# Two helices on an AIG2 family protein: a computational binder run, residue by residue

The target was a bacterial AIG2 family protein, in a sequence that may be one domain of a longer chain. The binder was an 85-residue minibinder. Every structure and every judgment of binding described here was computed from predicted models; nothing was tested at the bench.

Target sequence: MNKTDNEIYLRLFVYGTLKRGFWNHDRFCSRAVNIEPATTWGRLYHLPAGFPALEVPETCILAHGTADPIADARTQNSAELSGNAMAQPDGDWDLVHGELMTFANPAFDLPPIDRLEGFNPDGRSMYRRVLVTVSSENQIRPVWLYHYDLGHNGQRVASGQWNQA

Starting binder sequence: SEELKKQIKVVALLVPDFFKRLVEAKKQLKEAEAAEKAAGGGDSEEAKKAQEEAKEARDEHMIAGDTLHRAMALLMDFIKEYLSQ

Structure prediction before any mutation:
């Protein structure tokens, strides 16, 4: 009886224009059933064109997004995290600050965001959706985010907080 | 650099993909707006459905435009960086 399909929620970590108070939030995130502050490891950039990019450590990627939001929510829920999953990774990484958003209907809620981010799991993508460990409210959880591993030509935001508007 | 050339190639291939999405989204928007107009502007179930479908088509057209614009901006930034080396 545990963990029924009726309670398959998807968690998304957002660090840029989807955050509360930014211009993509209301259109894409208004159906989120929970939003809370959160952190993850990465390198955050402000691109010259005025939007952010996040690179995450390759060793922190737990899974890659697919074309099936329900399957991806199940992958999220079945991921097992070690007790040190939020330990600082080797290398030059920052603690990135964003918001953890929970969606109760991922089959409806996620595809428009995938399209906005240019994520195409069966072909060429702009941003790619990956599962990583996120810390929020003194808990660690597997959470999806969009990363852009070609963004290092932007201005690094070493504070980990993108607040350009 | 070889990494930057690779980045340029990757993003340059995205532009026609996203342009195709924009063209299709614009076609779908025109059709949805015509159906909305034909259904009237009232509160019938047909009019409400047509209004919702037109809203969805406007959202998708905006998404496609925004995504294409961002891909082109990334490409231009990478090309500028490459030429500055």
């Amino acid at each position: 009886m545990n963990k029924t399909d009726n309670e398959i929620y998807l968690r998304l970590f957002v660090y840029g224009t989807l955050k509360r108070g930014f211009w993509n939030h209301d259109r894409f995130c208004s159906r989120a059933v929970n939003i809370e502050p959160a952190t993850t490891w990465g390198r955050l950039y402000h691109l010259p064109a005025g939007f952010p990019a996040l690179e995450v450590p390759e060793t922190c990627i737990l899974a890659h997004g697919t074309a099936d939001p329900i399957a991806d929510a199940r992958t999220q829920n079945s991921a097992e995290l070690s007790g040190n999953a939020m330990a600082q990774p080797d290398g030059d990484w920052d603690l990135v600050h964003g918001e953890l958003m929970t969606f109760a209907n991922p089959a409806f809620d996620l595809p428009p965001i995938d399209r906005l981010e240019g994520f195409n799991p069966d072909g060429r993508s702009m941003y790619r959706r990956v599962l990583v460990t996120v810390s929020s409210e003194n808990q660690i959880r597997p959470v999806w985010l969009y990363h852009y591993d070609l963004g290092h030509n932007g201005q690094r935001v070493a504070s980990g907080q993108w607040n350009q508007a | 650099s070889e990494e930057l050339k690779k980045q340029i190639k990757v993003v340059a291939l995205l532009v026609p993909d996203f342009f195709k999405r924009l063209v299709e989204a614009k076609k779908q928007l025109k059709e949805a707006e015509a159906a909305e107009k034909a259904a009237g502007g009232g509160d019938s179930e047909e009019a409400k459905k047509a209004q919702e479908e037109a809203k969805e088509a406007r959202d998708e057209h905006m998404i496609a435009g925004d995504t294409l614009h961002r891909a082109m901006a990334l490409l231009m930034d990478f090309i500028k960086e490459y030429l500055s080396q």

## The site

The binder laid two helices across a surface built from several parts of the target. One part was a helical stretch containing Pro111, Pro112, Arg115 and Leu116. Another was the loop from Arg124 to Tyr127, and a third the loop around Tyr148 and Leu150. Phe51, on a strand, and Arg27 and Phe28, on a loop, completed the main surface. It was a mixed site, with greasy patches broken up by arginines.

In the starting model, the binder's helix 1 placed Leu13, Leu14, Asp17 and Phe18 near the target's Arg124 and Met126. Helix 2 ran from Asp59 and Glu60, near the target's Arg27 and Arg115, to Phe78, beside Tyr148 and Leu150. This design was the first reference. A mutation was carried forward only when it became part of a new reference.

## Glu60 and the target's Arg115

Step 1 put methionine in place of Glu60, on helix 2. Computed binding went down sharply, and the reference stayed as it was. Glu60 had formed a salt bridge with the target's Arg115. Met60 still touched that arginine but could not pair with its charge, which is the likely reason for the fall.

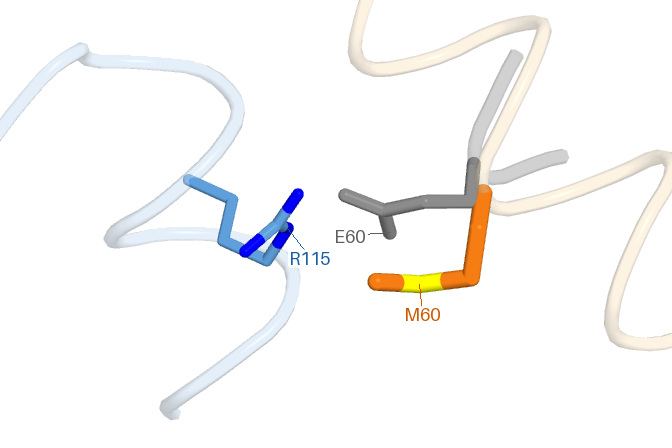
Methionine in place of Glu60 beside the target's Arg115, with the old side chain in gray, the new one in orange and the target in blue. Only one of the repeated predictions is pictured each time, with dashes for its possible hydrogen bonds; the description keeps to bonds found in a majority of the models.

Step 2 tried histidine in place of Glu60. Again computed binding dropped a long way, and the reference was kept. His60 touched Arg115 and hydrogen-bonded to it, but the salt bridge was gone. Elsewhere, the binder's Arg21 lost its side-chain hydrogen bond to the backbone of Arg115. A hydrogen bond without the negative charge was probably a poor substitute here.

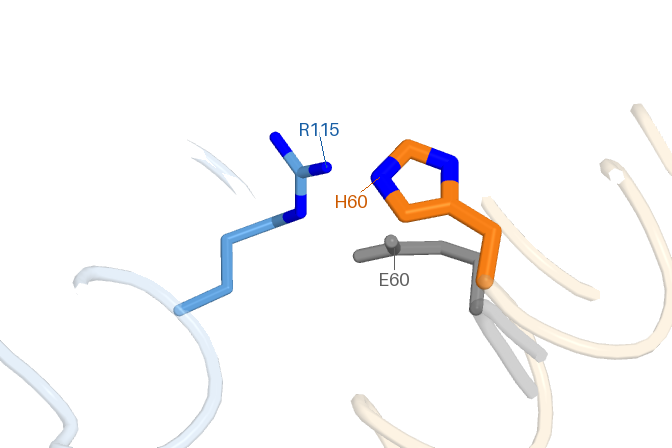
Histidine in place of Glu60, shown with the target's Arg115.

## From Tyr148 and Asn153 to Arg124

Step 3 combined two mutations near the end of helix 2: leucine in place of Phe78 and aspartate in place of Glu81. Computed binding showed no clear change, so the reference stood. Phe78 had rested on the target's Tyr148, Leu150 and Asn153, whereas Leu78 made only slight contact with Tyr148 and Asn153. Asp81 touched Asn153 more fully than Glu81 had. That gain may have offset the smaller side chain at 78, but the pair cannot be separated.

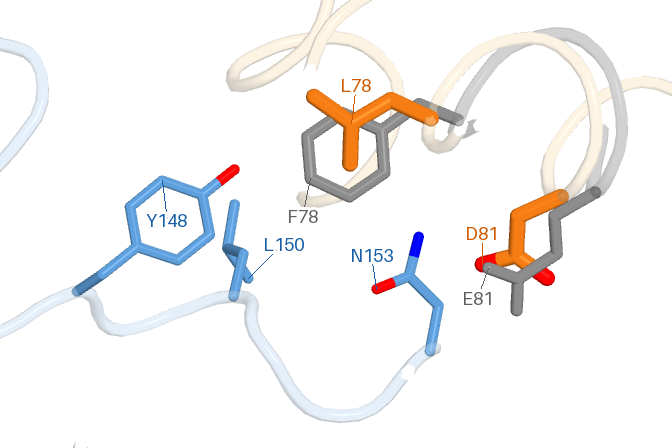
Leucine in place of Phe78 and aspartate in place of Glu81, near the target's Tyr148, Leu150 and Asn153.

Step 4 moved to helix 1, with leucine in place of Phe18. Computed binding went down, and the mutation was not kept. Phe18 had covered the target's Gly118 and Met126; Leu18 held no steady contact with the target. The smaller, non-aromatic side chain probably could not fill the same space. Phe78, at the far end of helix 2, also lost its contact with Tyr148.

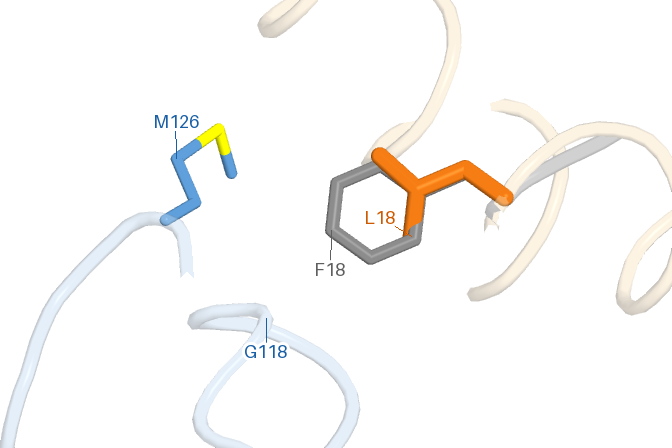
Leucine in place of Phe18, with the target's Gly118 and Met126.

Step 5 placed glutamate in place of Leu13, one helical turn before Asp17. Computed binding stayed about level, and the reference did not change. Leu13 had touched the target's Arg124 and hydrogen-bonded to it through its own backbone. Glu13 did both as well, and no new salt bridge appeared. Since the backbone bond does not rely on the side chain, it may explain why the swap mattered so little.

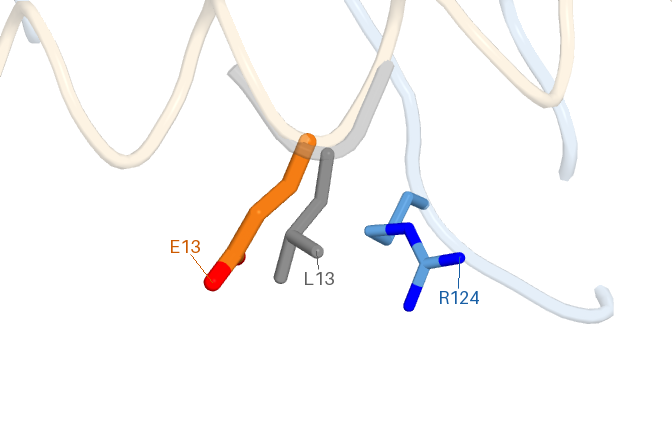
Glutamate in place of Leu13, beside the target's Arg124.

Step 6 tested asparagine in place of Leu13. This too left computed binding roughly where it was, and the reference remained. Asn13 kept both the contact with Arg124 and the backbone hydrogen bond, while Glu81 gained a contact with the target's Asn153. A polar, uncharged side chain seemed as acceptable here as a greasy or an acidic one.

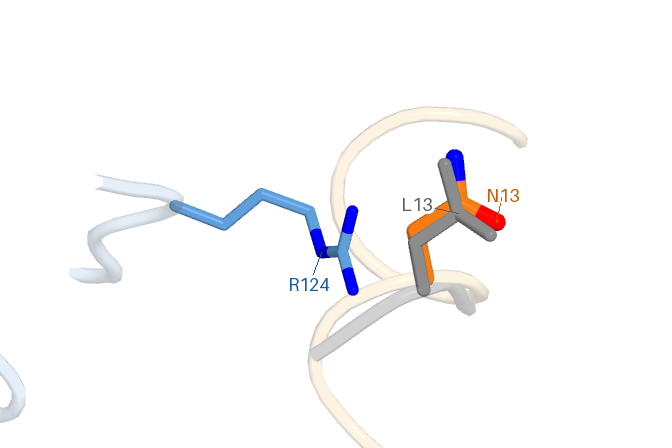
Asparagine in place of Leu13, beside the target's Arg124.

## Helix 1 against Arg124, Ser125 and Met126

Step 7 paired histidine in place of Leu14 with leucine in place of Phe18. Computed binding fell steeply, and neither mutation was kept. Leu14 had lain against the target's Arg124, Ser125 and Met126, and Phe18 against Gly118 and Met126. The new model was too uncertain for contacts to be read at either position. Leu18 alone had cost less in step 4, so the more polar His14 probably added to the harm.

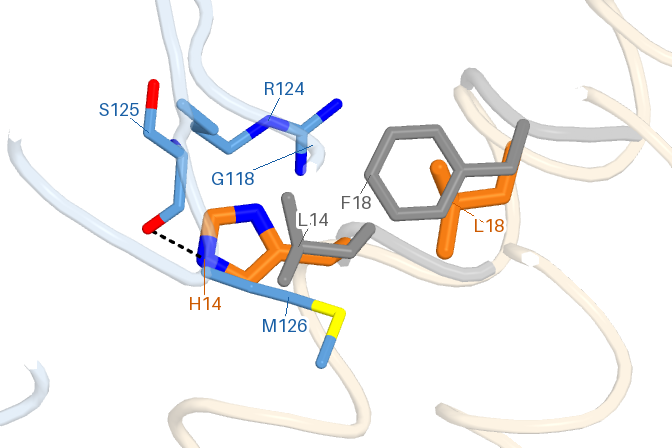
Histidine in place of Leu14 and leucine in place of Phe18, with the target's Gly118, Arg124, Ser125 and Met126.

Step 8 joined glutamate in place of Asp17 to the same leucine in place of Phe18. The result was another large drop in computed binding, with the reference unchanged. Glu17 preserved Asp17's salt bridge with the target's Arg124 and touched that residue too, while Leu18 again had no steady contact. The fall was larger than with Leu18 alone, which hints that the longer acid did not help, though the contacts do not show why.

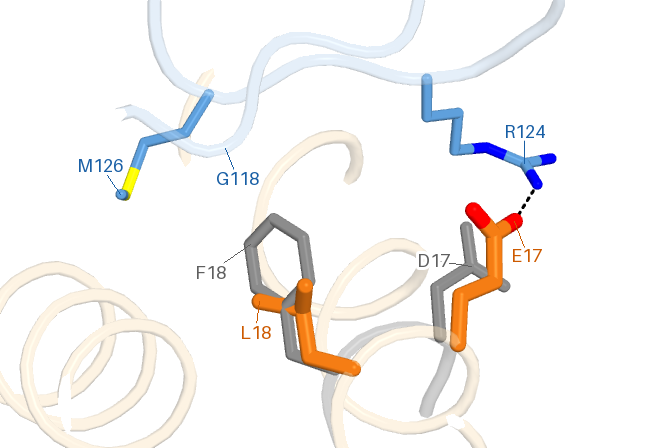
Glutamate in place of Asp17 and leucine in place of Phe18, with the target's Gly118, Arg124 and Met126.

Step 9 put methionine in place of Leu14. Computed binding went down, so Leu14 stayed. Met14 still met the target's Ser125 and Met126 but no longer covered Arg124. Gln7 also lost its contact with Leu150, and Phe78 its contact with Tyr148. Methionine is greasy too, so the difference in shape is the likelier cause.

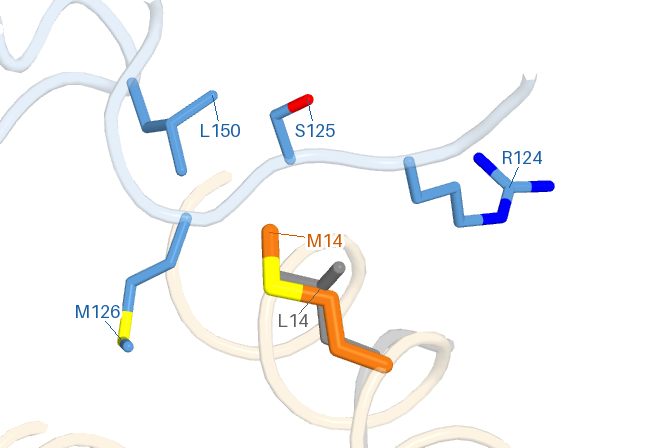
Methionine in place of Leu14, with the target's Arg124, Ser125, Met126 and Leu150.

Step 10 tried isoleucine in place of Leu14. Here as well, computed binding declined and the reference held. Ile14 touched Ser125 and Met126 but not Arg124, and Phe78 again lost Tyr148. Isoleucine is the same size as leucine but branches differently, which may be why it covered less of the site.

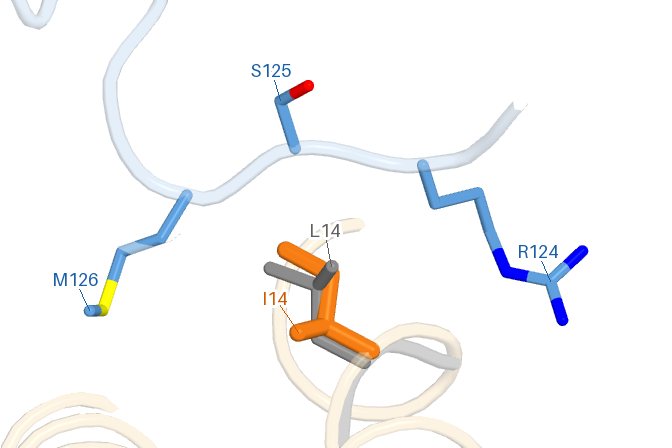
Isoleucine in place of Leu14, with the target's Arg124, Ser125 and Met126.

Step 11 combined phenylalanine in place of Leu14 with valine in place of Ile63, on helix 2. Computed binding went down by a large margin, and both mutations were dropped. Yet Phe14 touched the same three target residues as Leu14, and Val63 the same three as Ile63: Phe28, Arg115 and Leu116. The contacts do not explain this result, nor which mutation was responsible.

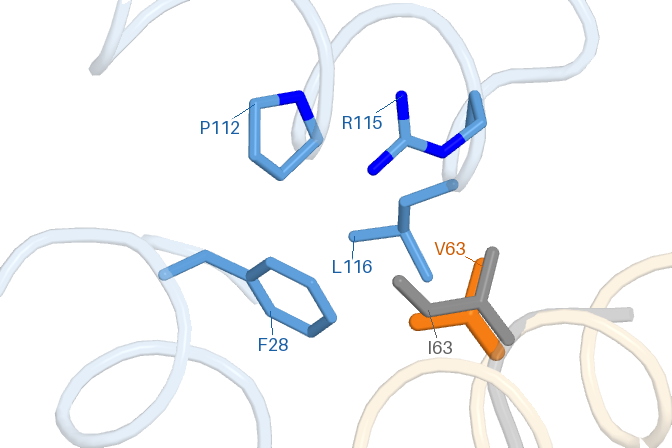
Valine in place of Ile63, with the target's Phe28, Pro112, Arg115 and Leu116.

Step 12 brought together valine in place of Leu14 and leucine in place of Phe78. Computed binding was lower than the reference, which therefore stayed. Val14 kept Arg124 and Ser125 but lost Met126, as might be expected of a shorter side chain. Leu78 only grazed Tyr148, Leu150 and Asn153. The two effects cannot be told apart.

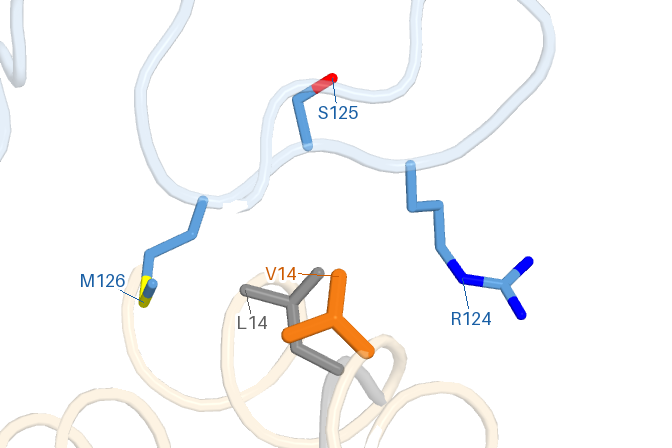
Valine in place of Leu14, with the target's Arg124, Ser125 and Met126.

## Arg27, the two prolines and Arg124

Step 13 changed two neighboring acids on helix 2, with glutamate in place of Asp59 and tryptophan in place of Glu60. Computed binding fell heavily, and the reference was retained. Asp59 had formed a salt bridge with the target's Arg27, which Glu59 only grazed. Trp60 reached Pro111, Pro112 and Arg115 but gave up the salt bridge with Arg115. Losing two charge pairs probably outweighed the added greasy contact. Nearby, Arg21 lost its hydrogen bond to the backbone of Arg115 and sat close to that like-charged residue.

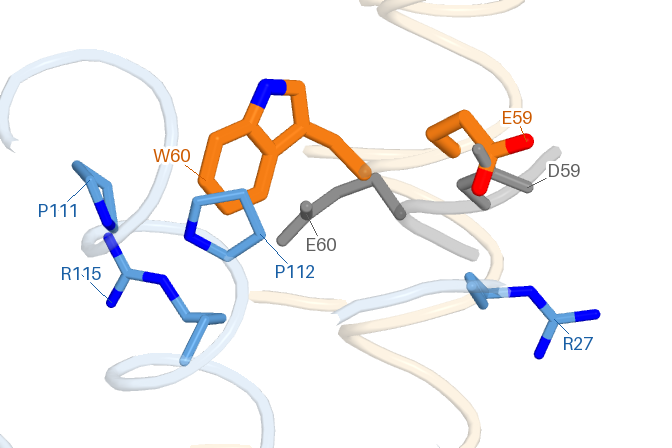
Tryptophan in place of Glu60 and glutamate in place of Asp59, with the target's Arg27, Pro111, Pro112 and Arg115.

Step 14 returned to helix 1, with methionine in place of Leu13. Computed binding barely moved, and the reference stayed the same. Met13 kept the contact with Arg124 and the backbone hydrogen bond, just as glutamate and asparagine had. Ile63 lost its contact with Leu116, without a clear cost.

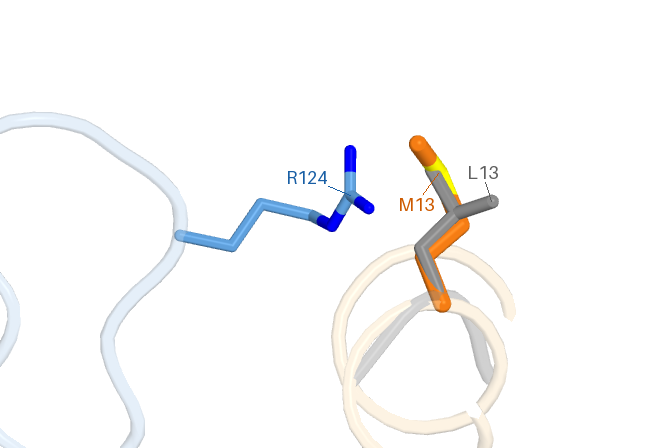
Methionine in place of Leu13, beside the target's Arg124.

## The Leu116 patch and its surroundings

Step 15 placed alanine in place of Ile63, in the middle of the helix 2 contact surface. Computed binding went up, and the design with Ala63 became the new reference. Ala63 still touched the target's Phe28 and Leu116 but gave up Arg115. Asp66 gained a hydrogen bond to Asn24 and a contact with Leu116. The smaller side chain may have let its neighbors settle better, even though Arg21 now sat near the like-charged Arg115.

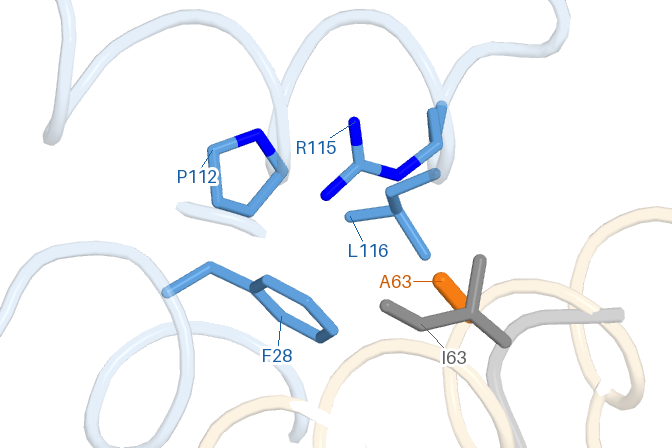
Alanine in place of Ile63, with the target's Phe28, Pro112, Arg115 and Leu116.

Step 16 introduced isoleucine in place of Arg21, on helix 1. Against the new reference, computed binding was about even, and Arg21 was kept. Arg21 had touched Arg115 and hydrogen-bonded to its backbone, despite the two like charges. Ile21 kept only the touch. Losing the hydrogen bond and relieving the repulsion may have canceled out. Ala63 gained a contact with Arg115, while Asp66 lost its bond to Asn24.

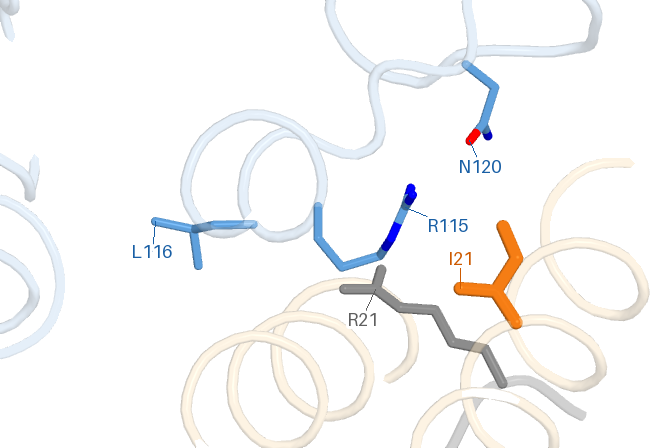
Isoleucine in place of Arg21, with the target's Arg115, Leu116 and Asn120.

Step 17 put glycine in place of Glu52, toward the start of helix 2. Computed binding was essentially unchanged, so the reference stood. Glu52 had made only slight contact with the target's Phe108, and Gly52 made no steady contact. There was probably little there to lose.

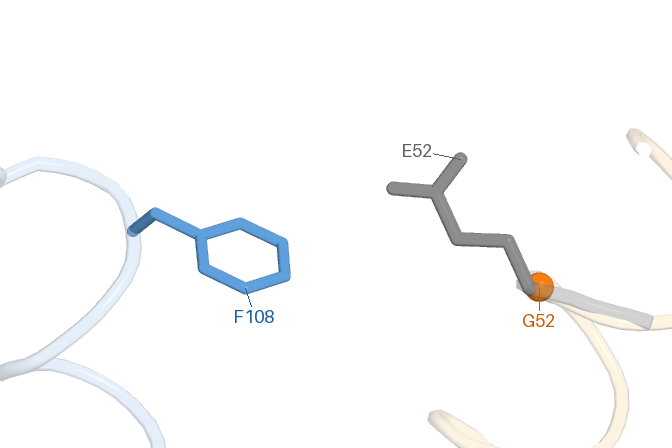
Glycine in place of Glu52, near the target's Phe108.

## Position 10 by Leu150, position 60 by Arg115

Step 18 combined tyrosine in place of Val10, on helix 1, with methionine in place of Glu60. Computed binding went up, and the double mutant became the reference. Val10 had touched only the target's Leu150. Tyr10 covered Leu150 and Arg124, and its side chain hydrogen-bonded to Arg128 and to the backbone of Ser125. Met60 lost the salt bridge but rested on Pro111, Pro112 and Arg115, where in step 1 it had met Arg115 alone. Ala63 and Ala64 also gained contact with Arg115, and Arg21 exchanged its bond to that residue's backbone for one to Asn120. Tyrosine, both aromatic and able to hydrogen-bond, plausibly contributed much of the gain, but no variant separated the two mutations.

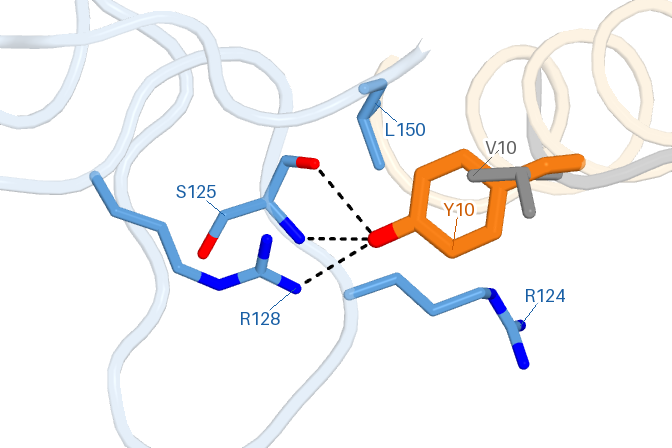
Tyrosine in place of Val10, with the target's Arg124, Ser125, Arg128 and Leu150.

The best design of the run therefore carried three mutations: Tyr10, Met60 and Ala63. Its computed binding was far above that of the starting design.

Final binder sequence: SEELKKQIKYVALLVPDFFKRLVEAKKQLKEAEAAEKAAGGGDSEEAKKAQEEAKEARDMHMAAGDTLHRAMALLMDFIKEYLSQ

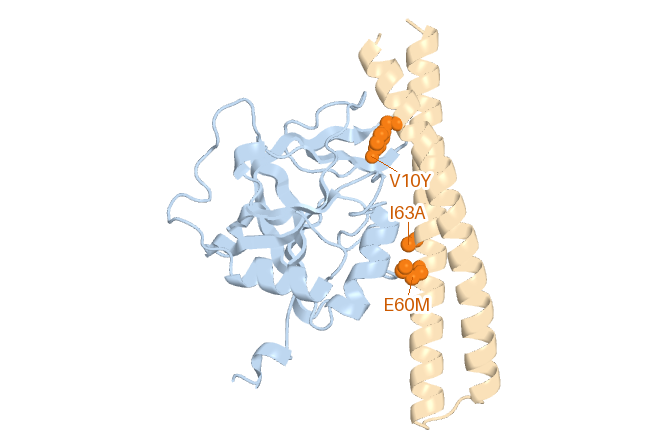
The whole final complex, with the target in pale blue, the binder in pale orange and the side chains that differ from the start as orange spheres.

## What this target wants from a binder

On helix 1, the predictions favor leucine at 14, against Arg124, Ser125 and Met126. Methionine and isoleucine each lowered computed binding there, and the designs with histidine, phenylalanine or valine also fell, though each carried a second mutation. Position 18 wants phenylalanine over Gly118 and Met126; leucine was too small. Asp17 is worth keeping for its salt bridge with Arg124, since glutamate was tried only alongside a harmful partner. Position 13 is tolerant, and position 21 may be too. At position 10, an aromatic side chain that can also hydrogen-bond looks promising, with the credit still shared with Met60.

On helix 2, a small residue is favored at 63, facing Phe28 and Leu116. Asp59 suits Arg27, although its one replacement came paired with another. Position 60 depends on its surroundings. Glutamate's charge served well beside Arg115 in the starting design, while methionine was accepted only with Tyr10 and Ala63 present and with both prolines in reach. The clearest things to avoid are trimming Phe18, reshaping Leu14, and giving up the charge pair at 60 without enough new contact to repay it.